The target was guanosine-3',5'-bis(diphosphate) 3'-pyrophosphohydrolase MESH1.

Target sequence: MNMLLETVDFSAEKHRNQRRKDPDTAENTPAVLVFAGVARILSHEGGITDLETALLHDTVEDTDTTIDELEAVFGPTVARIVQEVTDDKSLPKEERKRLQVEHAPHRSHQAKLVKLADKLYNLRDLNRCTRTGWTAERVQEYFAWASRVVKGLRGTSAALEEKLQQLFLERRVGTT

Starting minibinder sequence: SKEKEERIEELTSIVKDLLELIFSLSMKYEESGGKSKIVFRQIVEAWDDMVINVKILKKVINN

The predicted pose of the binder on its target:
């Protein structure tokens, strides 16, 4: 409970005013919606009660938060998991995507759970609303890449993996 | 103290109920195709309420 309280307080501070309260003037994915979706997937679909890393998984990428700051507030375990799920933005996009595939099988169990939930959320979101400027080919490439990342995460959560497999089958990707 | 522990339990229950409300609203928002302005506003209001109760609970825990 205390860790969840600190996480909510920290997240609210870091994401404050990141999204508008009125959808007419804001993006469709405000920080609170991403938290609610990923945390709900972990809790209700994955049976996971440890939600701190779900709340924090985008804070380093989307705010001025550092891994050192997370470690000071939440300790080394949470900071390490968040680091494991955070891309190195100093690298080109294609290298980041390649490294996600390469590193997936070697991540901690908790990091694998967060990545499964994040992929499930993002792929469902993409099915609901194609991103502006994306062609059908680009959407298909994204699903194909996500299937390769998820292949490396297999053996982590049967519940989440089954749901992701269904999405891949519908897109005719991830044949192995 | 016993009174402090009872208040902590009450506030903890409120925070947990708000979290589950936010999860329920998140599902409704997704069922709307990510387009319901009413549900989005309800999520933001529930989140704001949760943050308020979290701050109160932290003060009670820490005196």

All structures and changes in binding described here were computed predictions, not measurements.

## Design 1: Y29H and V54L

In the starting binder, the first baseline, Y29 in helix 1 lay against target L33, and V54 in helix 2 against target L5 and V8. The predicted effect of Y29H with V54L was negative. No reliable bound structure emerged. Either the more polar histidine or the longer leucine may have disturbed a hydrophobic contact.

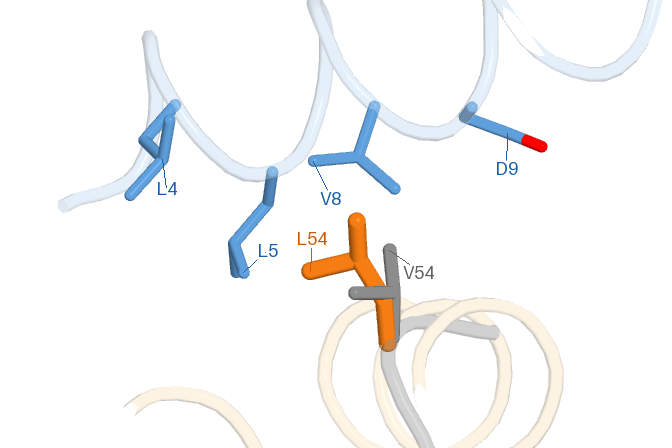
V54L overlaid on the earlier design's pose, with the old side chain in gray, the new one in orange and target L4, L5, V8 and D9 in blue. Throughout, dashed lines are the polar contacts of just the one model drawn; the description keeps to bonds found in a majority of the models.

## Design 2: Y29P and K58R

Y29P replaced the tyrosine beside target L33, and K58R replaced a helix 2 lysine that touched target L5 and formed salt bridges with E6 and D9. The design came out far behind in the prediction and could not be placed with confidence. Proline lacks a backbone amide hydrogen and may have disrupted helix 1, although its effect was not separated from that of K58R.

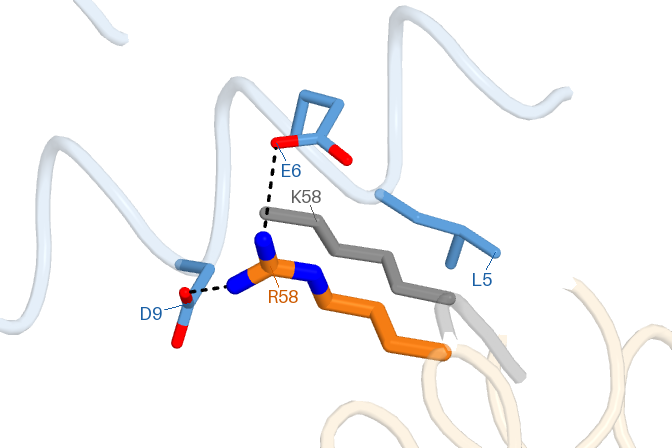
K58R with target L5, E6 and D9.

## Design 3: V51M

V51M lengthened a helix 2 side chain that rested on target A12. The mutation was expected to reduce affinity. Its contacts remained uncertain, but a close approach to the small alanine may have left too little room for methionine.

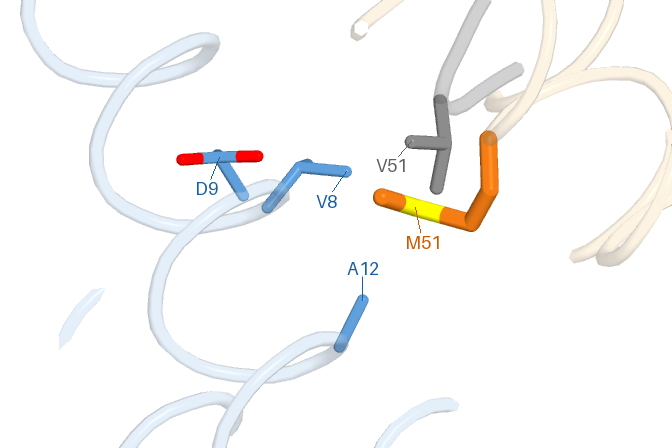
V51M with target V8, D9 and A12.

## Design 4: W47T

Binder W47, in helix 2, spanned target V8, A12, V32 and L55. With W47T, the design came out behind in the prediction, and no dependable pose was obtained. Threonine was probably too small and polar to cover the hydrophobic surface reached by the indole ring.

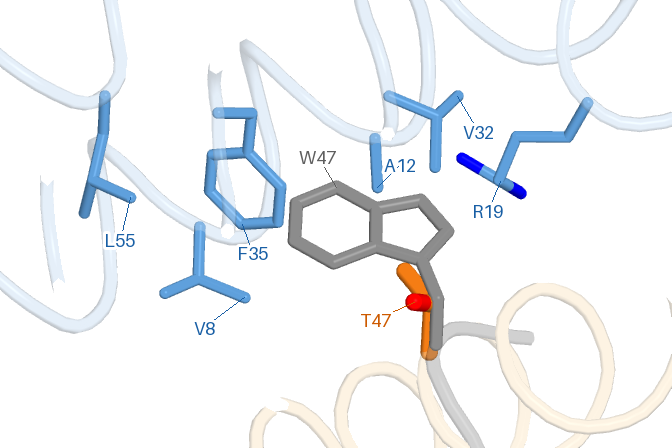
W47T with target V8, A12, R19, V32, F35 and L55.

## Design 5: K55R

K55R kept the positive charge of a helix 2 residue that formed a salt bridge with target D9. The predicted effect was strongly positive, and this design became the baseline. The arginine retained the salt bridge and also packed against D9. Its broad guanidinium group, able to donate several hydrogen bonds, probably suited this acidic part of the target helix better than the lysine amine.

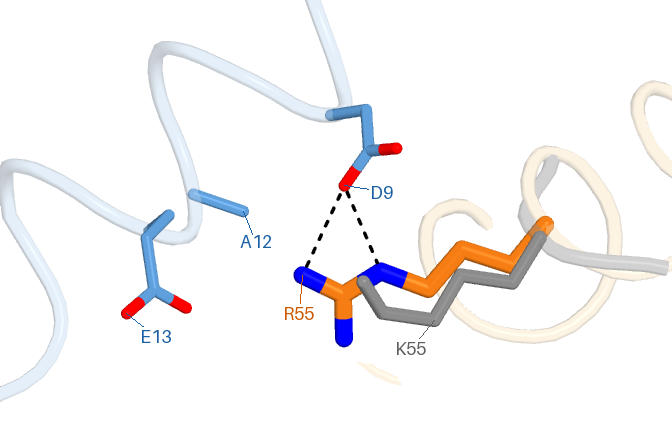
K55R with target D9, A12 and E13.

## Design 6: V51L

V51L placed leucine where the binder's valine met target A12. The change was expected to reduce affinity substantially, and the binding geometry was left unresolved. Together with V51M, this suggested that the site favored a compact side chain and that hydrophobicity alone was insufficient.

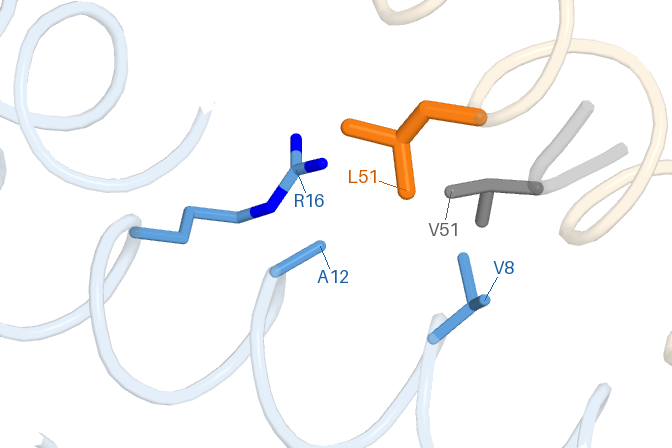
V51L with target V8, A12 and R16.

## Design 7: R55T

Binder R55, which lay against target D9 and paired with its charge, was shortened by R55T. In the prediction, this design fell far behind the baseline. New contacts could not be assigned reliably. A neutral threonine cannot form a salt bridge, and it was probably too short to replace the arginine's packing.

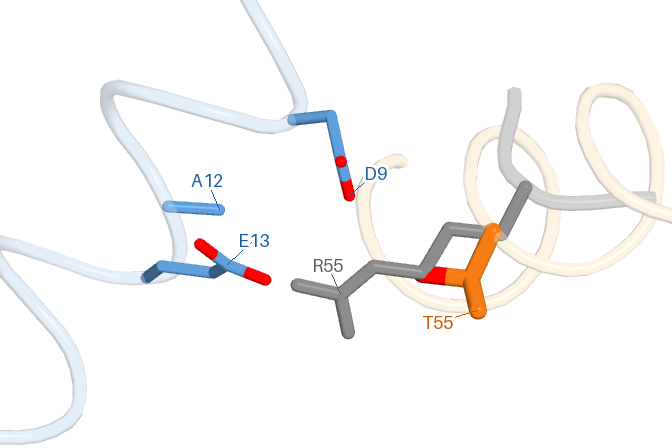
R55T with target D9, A12 and E13.

## Design 8: L57F and I61A

L57F and I61A altered the end of helix 2, where binder L57 contacted target L5 and binder I61 only grazed target N2 and L5. Their combined predicted effect was negative.

F57 still met target L5, whereas A61 made no lasting contact. Binder V15 and W47 gained contacts with target L5 and R19, respectively, but binder K58 lost its packing against target L5 and E6. The ring may have crowded K58, or the alanine may have left the helix end less well supported.

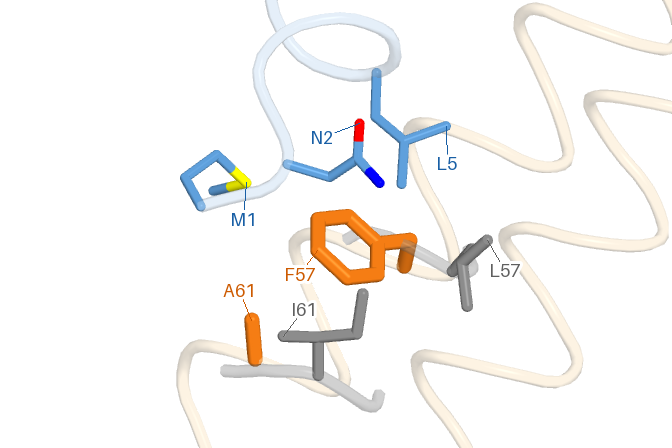
L57F and I61A with target M1, N2 and L5.

## Design 9: L19V

L19V shortened a helix 1 residue that, in the baseline, only brushed target L4. A large reduction in affinity was expected. V19 had no persistent target contact, and binder K37 gained packing against target D24. These small changes did not explain the result. Leucine may have supported the binder's own fold better than valine, which is smaller and less favorable in helices.

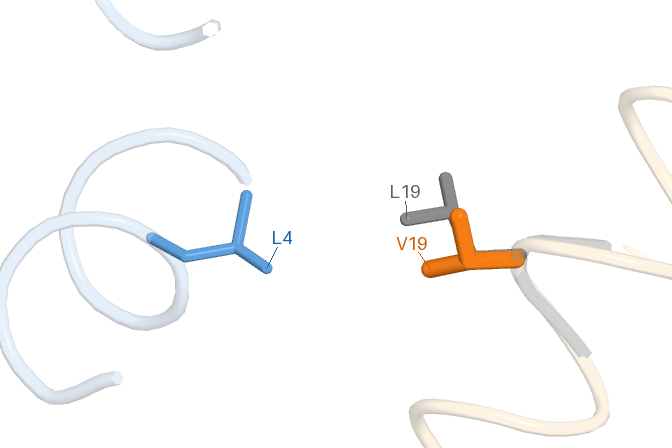
L19V with target L4.

## Design 10: V54F

V54F introduced an aromatic ring where the binder's valine sat against target L5 and V8. The predicted effect was strongly negative.

F54 contacted target L5, E6 and D9, no longer V8, and the binder shifted. Contacts formed from binder V15, F23 and E30 to target L5, F35 and R124, respectively. Meanwhile, binder K16 lost target M1, and binder E20 and F23 both lost target H44. The ring apparently could not fit the valine's site without displacing the wider interface.

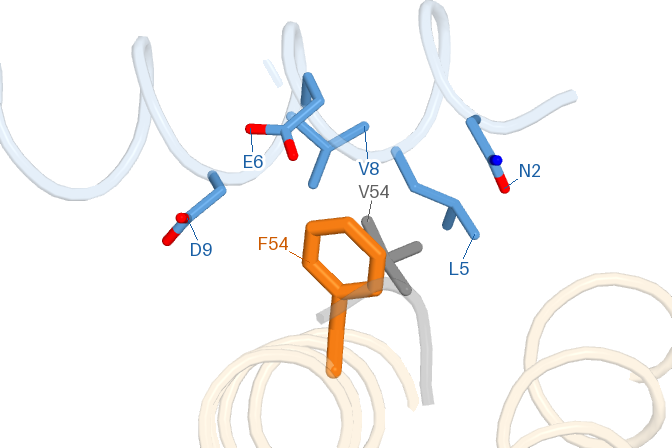
V54F with target N2, L5, E6, V8 and D9.

## Design 11: F40M

F40M replaced a helix 2 ring that touched target loop residues P23 and P30 and helical L33. The design came out ahead in the prediction and became the baseline, now carrying K55R and F40M. Binder M40 contacted target P30 and L33. Since no new partner appeared, the gain may have reflected a flexible hydrophobic chain fitting this junction of loop and helix more easily than a rigid ring.

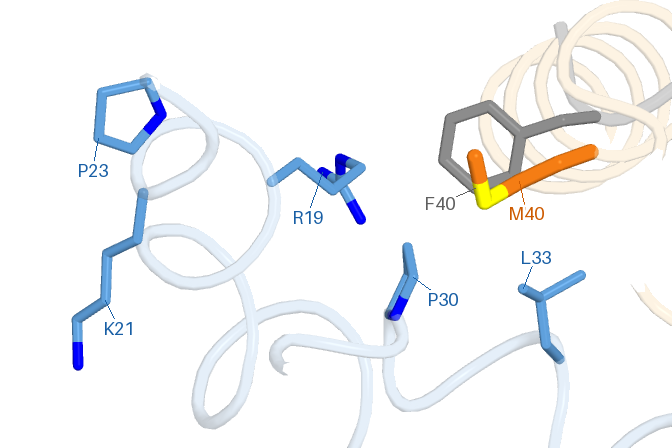
F40M with target R19, K21, P23, P30 and L33.

## Design 12: V44R and R55Q

V44R added a charge at a helix 2 position in marginal contact with target V32. R55Q removed the charge that, in this baseline, bridged target D9 and E13. The pair was expected to reduce affinity greatly.

R44 lay near the like charge of target R19, and Q55 made only a hydrogen bond to target D9. Binder M40, I43 and K58 also lost packing against target P30, V32 and E6, respectively. Repulsion and the missing salt bridges were both plausible causes.

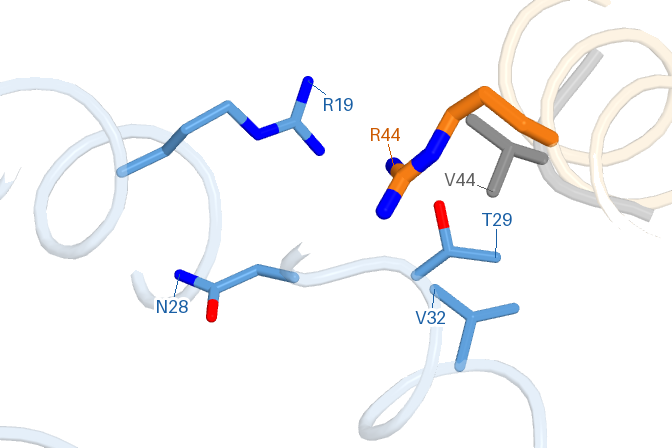
V44R with target R19, N28, T29 and V32.

## Design 13: F23Q

Binder F23, in helix 1, rested against target A39, R40 and H44. The predicted effect of F23Q was negative. Glutamine made only glancing contacts with target A39, R40, S43 and L51. Also lost were the hydrogen bond from binder S26 to target R40, the salt bridge from binder E30 to target R128 and the packing of binder K58 against target E6. A polar amide was probably a poor substitute for the ring's nonpolar surface.

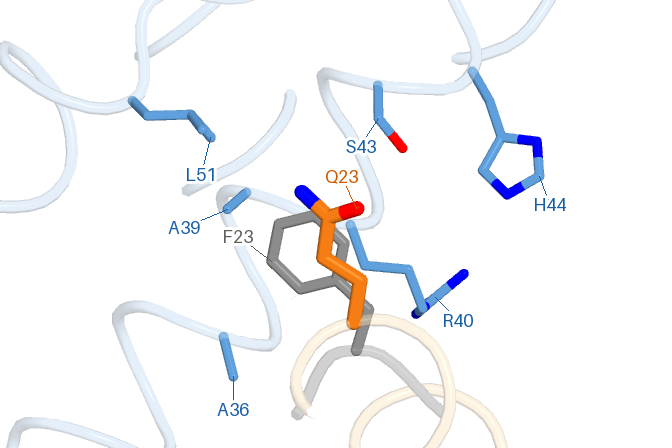
F23Q with target A36, A39, R40, S43, H44 and L51.

## Design 14: V54I

V54I added one carbon to the binder side chain facing target L5 and V8. This design finished behind the baseline in the prediction. I54 kept both contacts, but binder I43 lost target V32, and binder R55 approached the positive charge of target R16. As with V54F, extra bulk may have altered how helix 2 sat on the target.

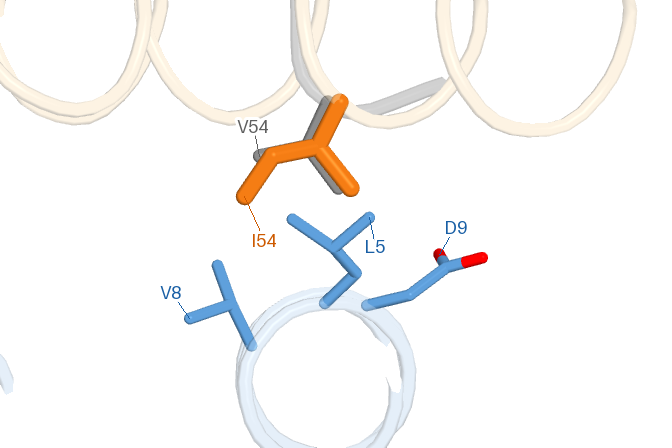
V54I with target L5, V8 and D9.

## Design 15: F23L and S26T

F23L and S26T changed neighboring turns of helix 1. F23 had contacted target A39, R40 and H44, while S26 had touched target A36 and hydrogen-bonded to R40. The mutations were expected to enhance affinity, and both joined the baseline.

L23 kept the phenylalanine's partners, and binder T26 and E30 packed against target R40. However, E30 lost its salt bridge to target R128 and approached the like charge of target E45. Binder E20 lost its hydrogen bond to target H44, and binder K58 its packing against target E6. A better fit around target R40 may have outweighed these losses, but neither mutation could be credited alone.

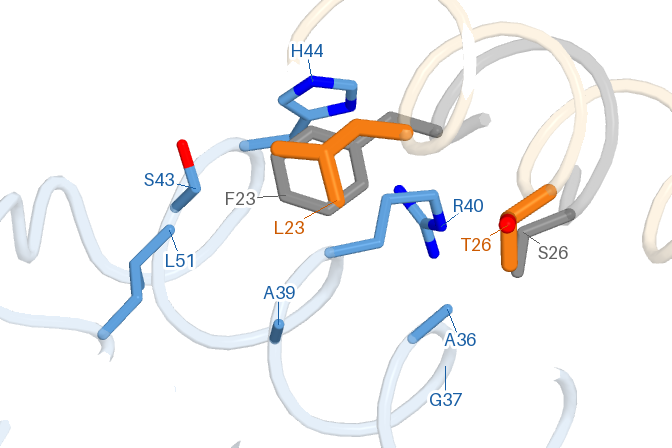
F23L and S26T with target A36, G37, A39, R40, S43, H44 and L51.

## Design 16: K37E

K37E reversed the charge of a helix 2 residue that formed a salt bridge with target loop residue D24. The predicted effect was about neutral, and the mutation was not retained. E37 made no stable target contact. The original ion pair probably contributed little, perhaps because it was exposed to water and the glutamate could turn away.

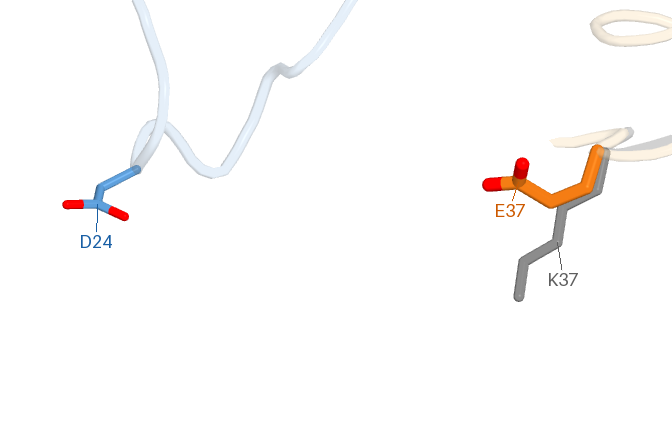
K37E with target D24.

## Design 17: M27K

M27K put lysine in place of a helix 1 methionine that leaned on target R40. The design came out roughly level in the prediction, leaving the baseline unchanged. K27 maintained the contact, and binder T12 gained one with target M1. Lysine's hydrocarbon stem may have stood in for methionine while its charge stayed clear of the arginine.

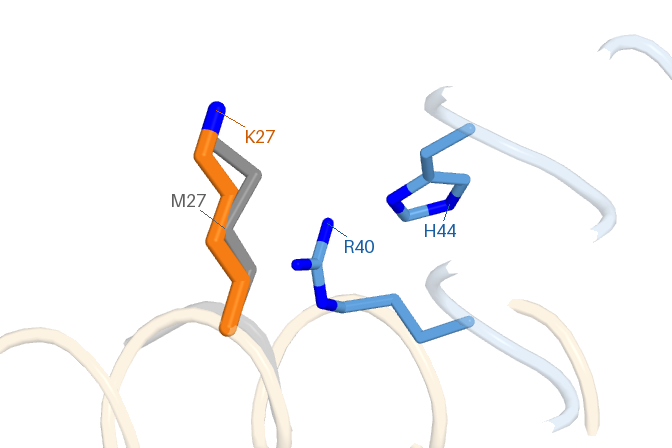
M27K with target R40 and H44.

## Final design and target preferences

Design 15, carrying F23L, S26T, F40M and K55R, was the best overall. It came out far ahead of the start in the prediction, with a confidently modelled interface.

Final sequence: SKEKEERIEELTSIVKDLLELILSLTMKYEESGGKSKIVMRQIVEAWDDMVINVRILKKVINN

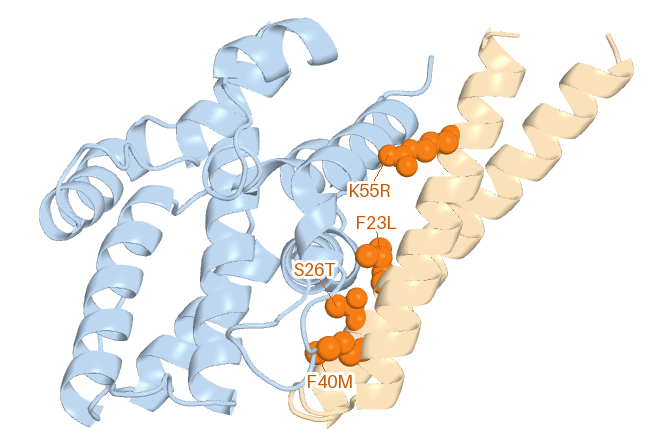
The final complex, with the target in pale blue, the binder in pale orange and the side chains that differ from the start as orange spheres.

Along binder helix 2, the predictions favored hydrophobic side chains closely matched in size to their sites. These were the large W47 over target V8, A12, V32 and F35, the compact V51 against target A12, the compact V54 against target L5 and V8, and the flexible M40 beside target P23, P30 and L33. Positive charges complemented the adjacent acidic patch, with binder R55 pairing with target D9 and E13, and binder K58 with target E6 and D9. Arginine at position 55 gave the largest predicted gain.

On binder helix 1, the predictions favored nonpolar packing against target A39, R40 and H44, best supplied by L23 in combination with T26. They also favored keeping binder L19 despite its scant contact with the target. Binder positions 27 and 37 tolerated the charge changes tried.

The predictions argued against enlarging binder positions 51 or 54, shrinking 19 or 47, placing a polar residue at 23, or using a shorter neutral residue at 55. Histidine or proline at 29, a positive charge at 44 near target R19, and L57F with I61A also appeared unfavorable, although each was seen only in a double mutant.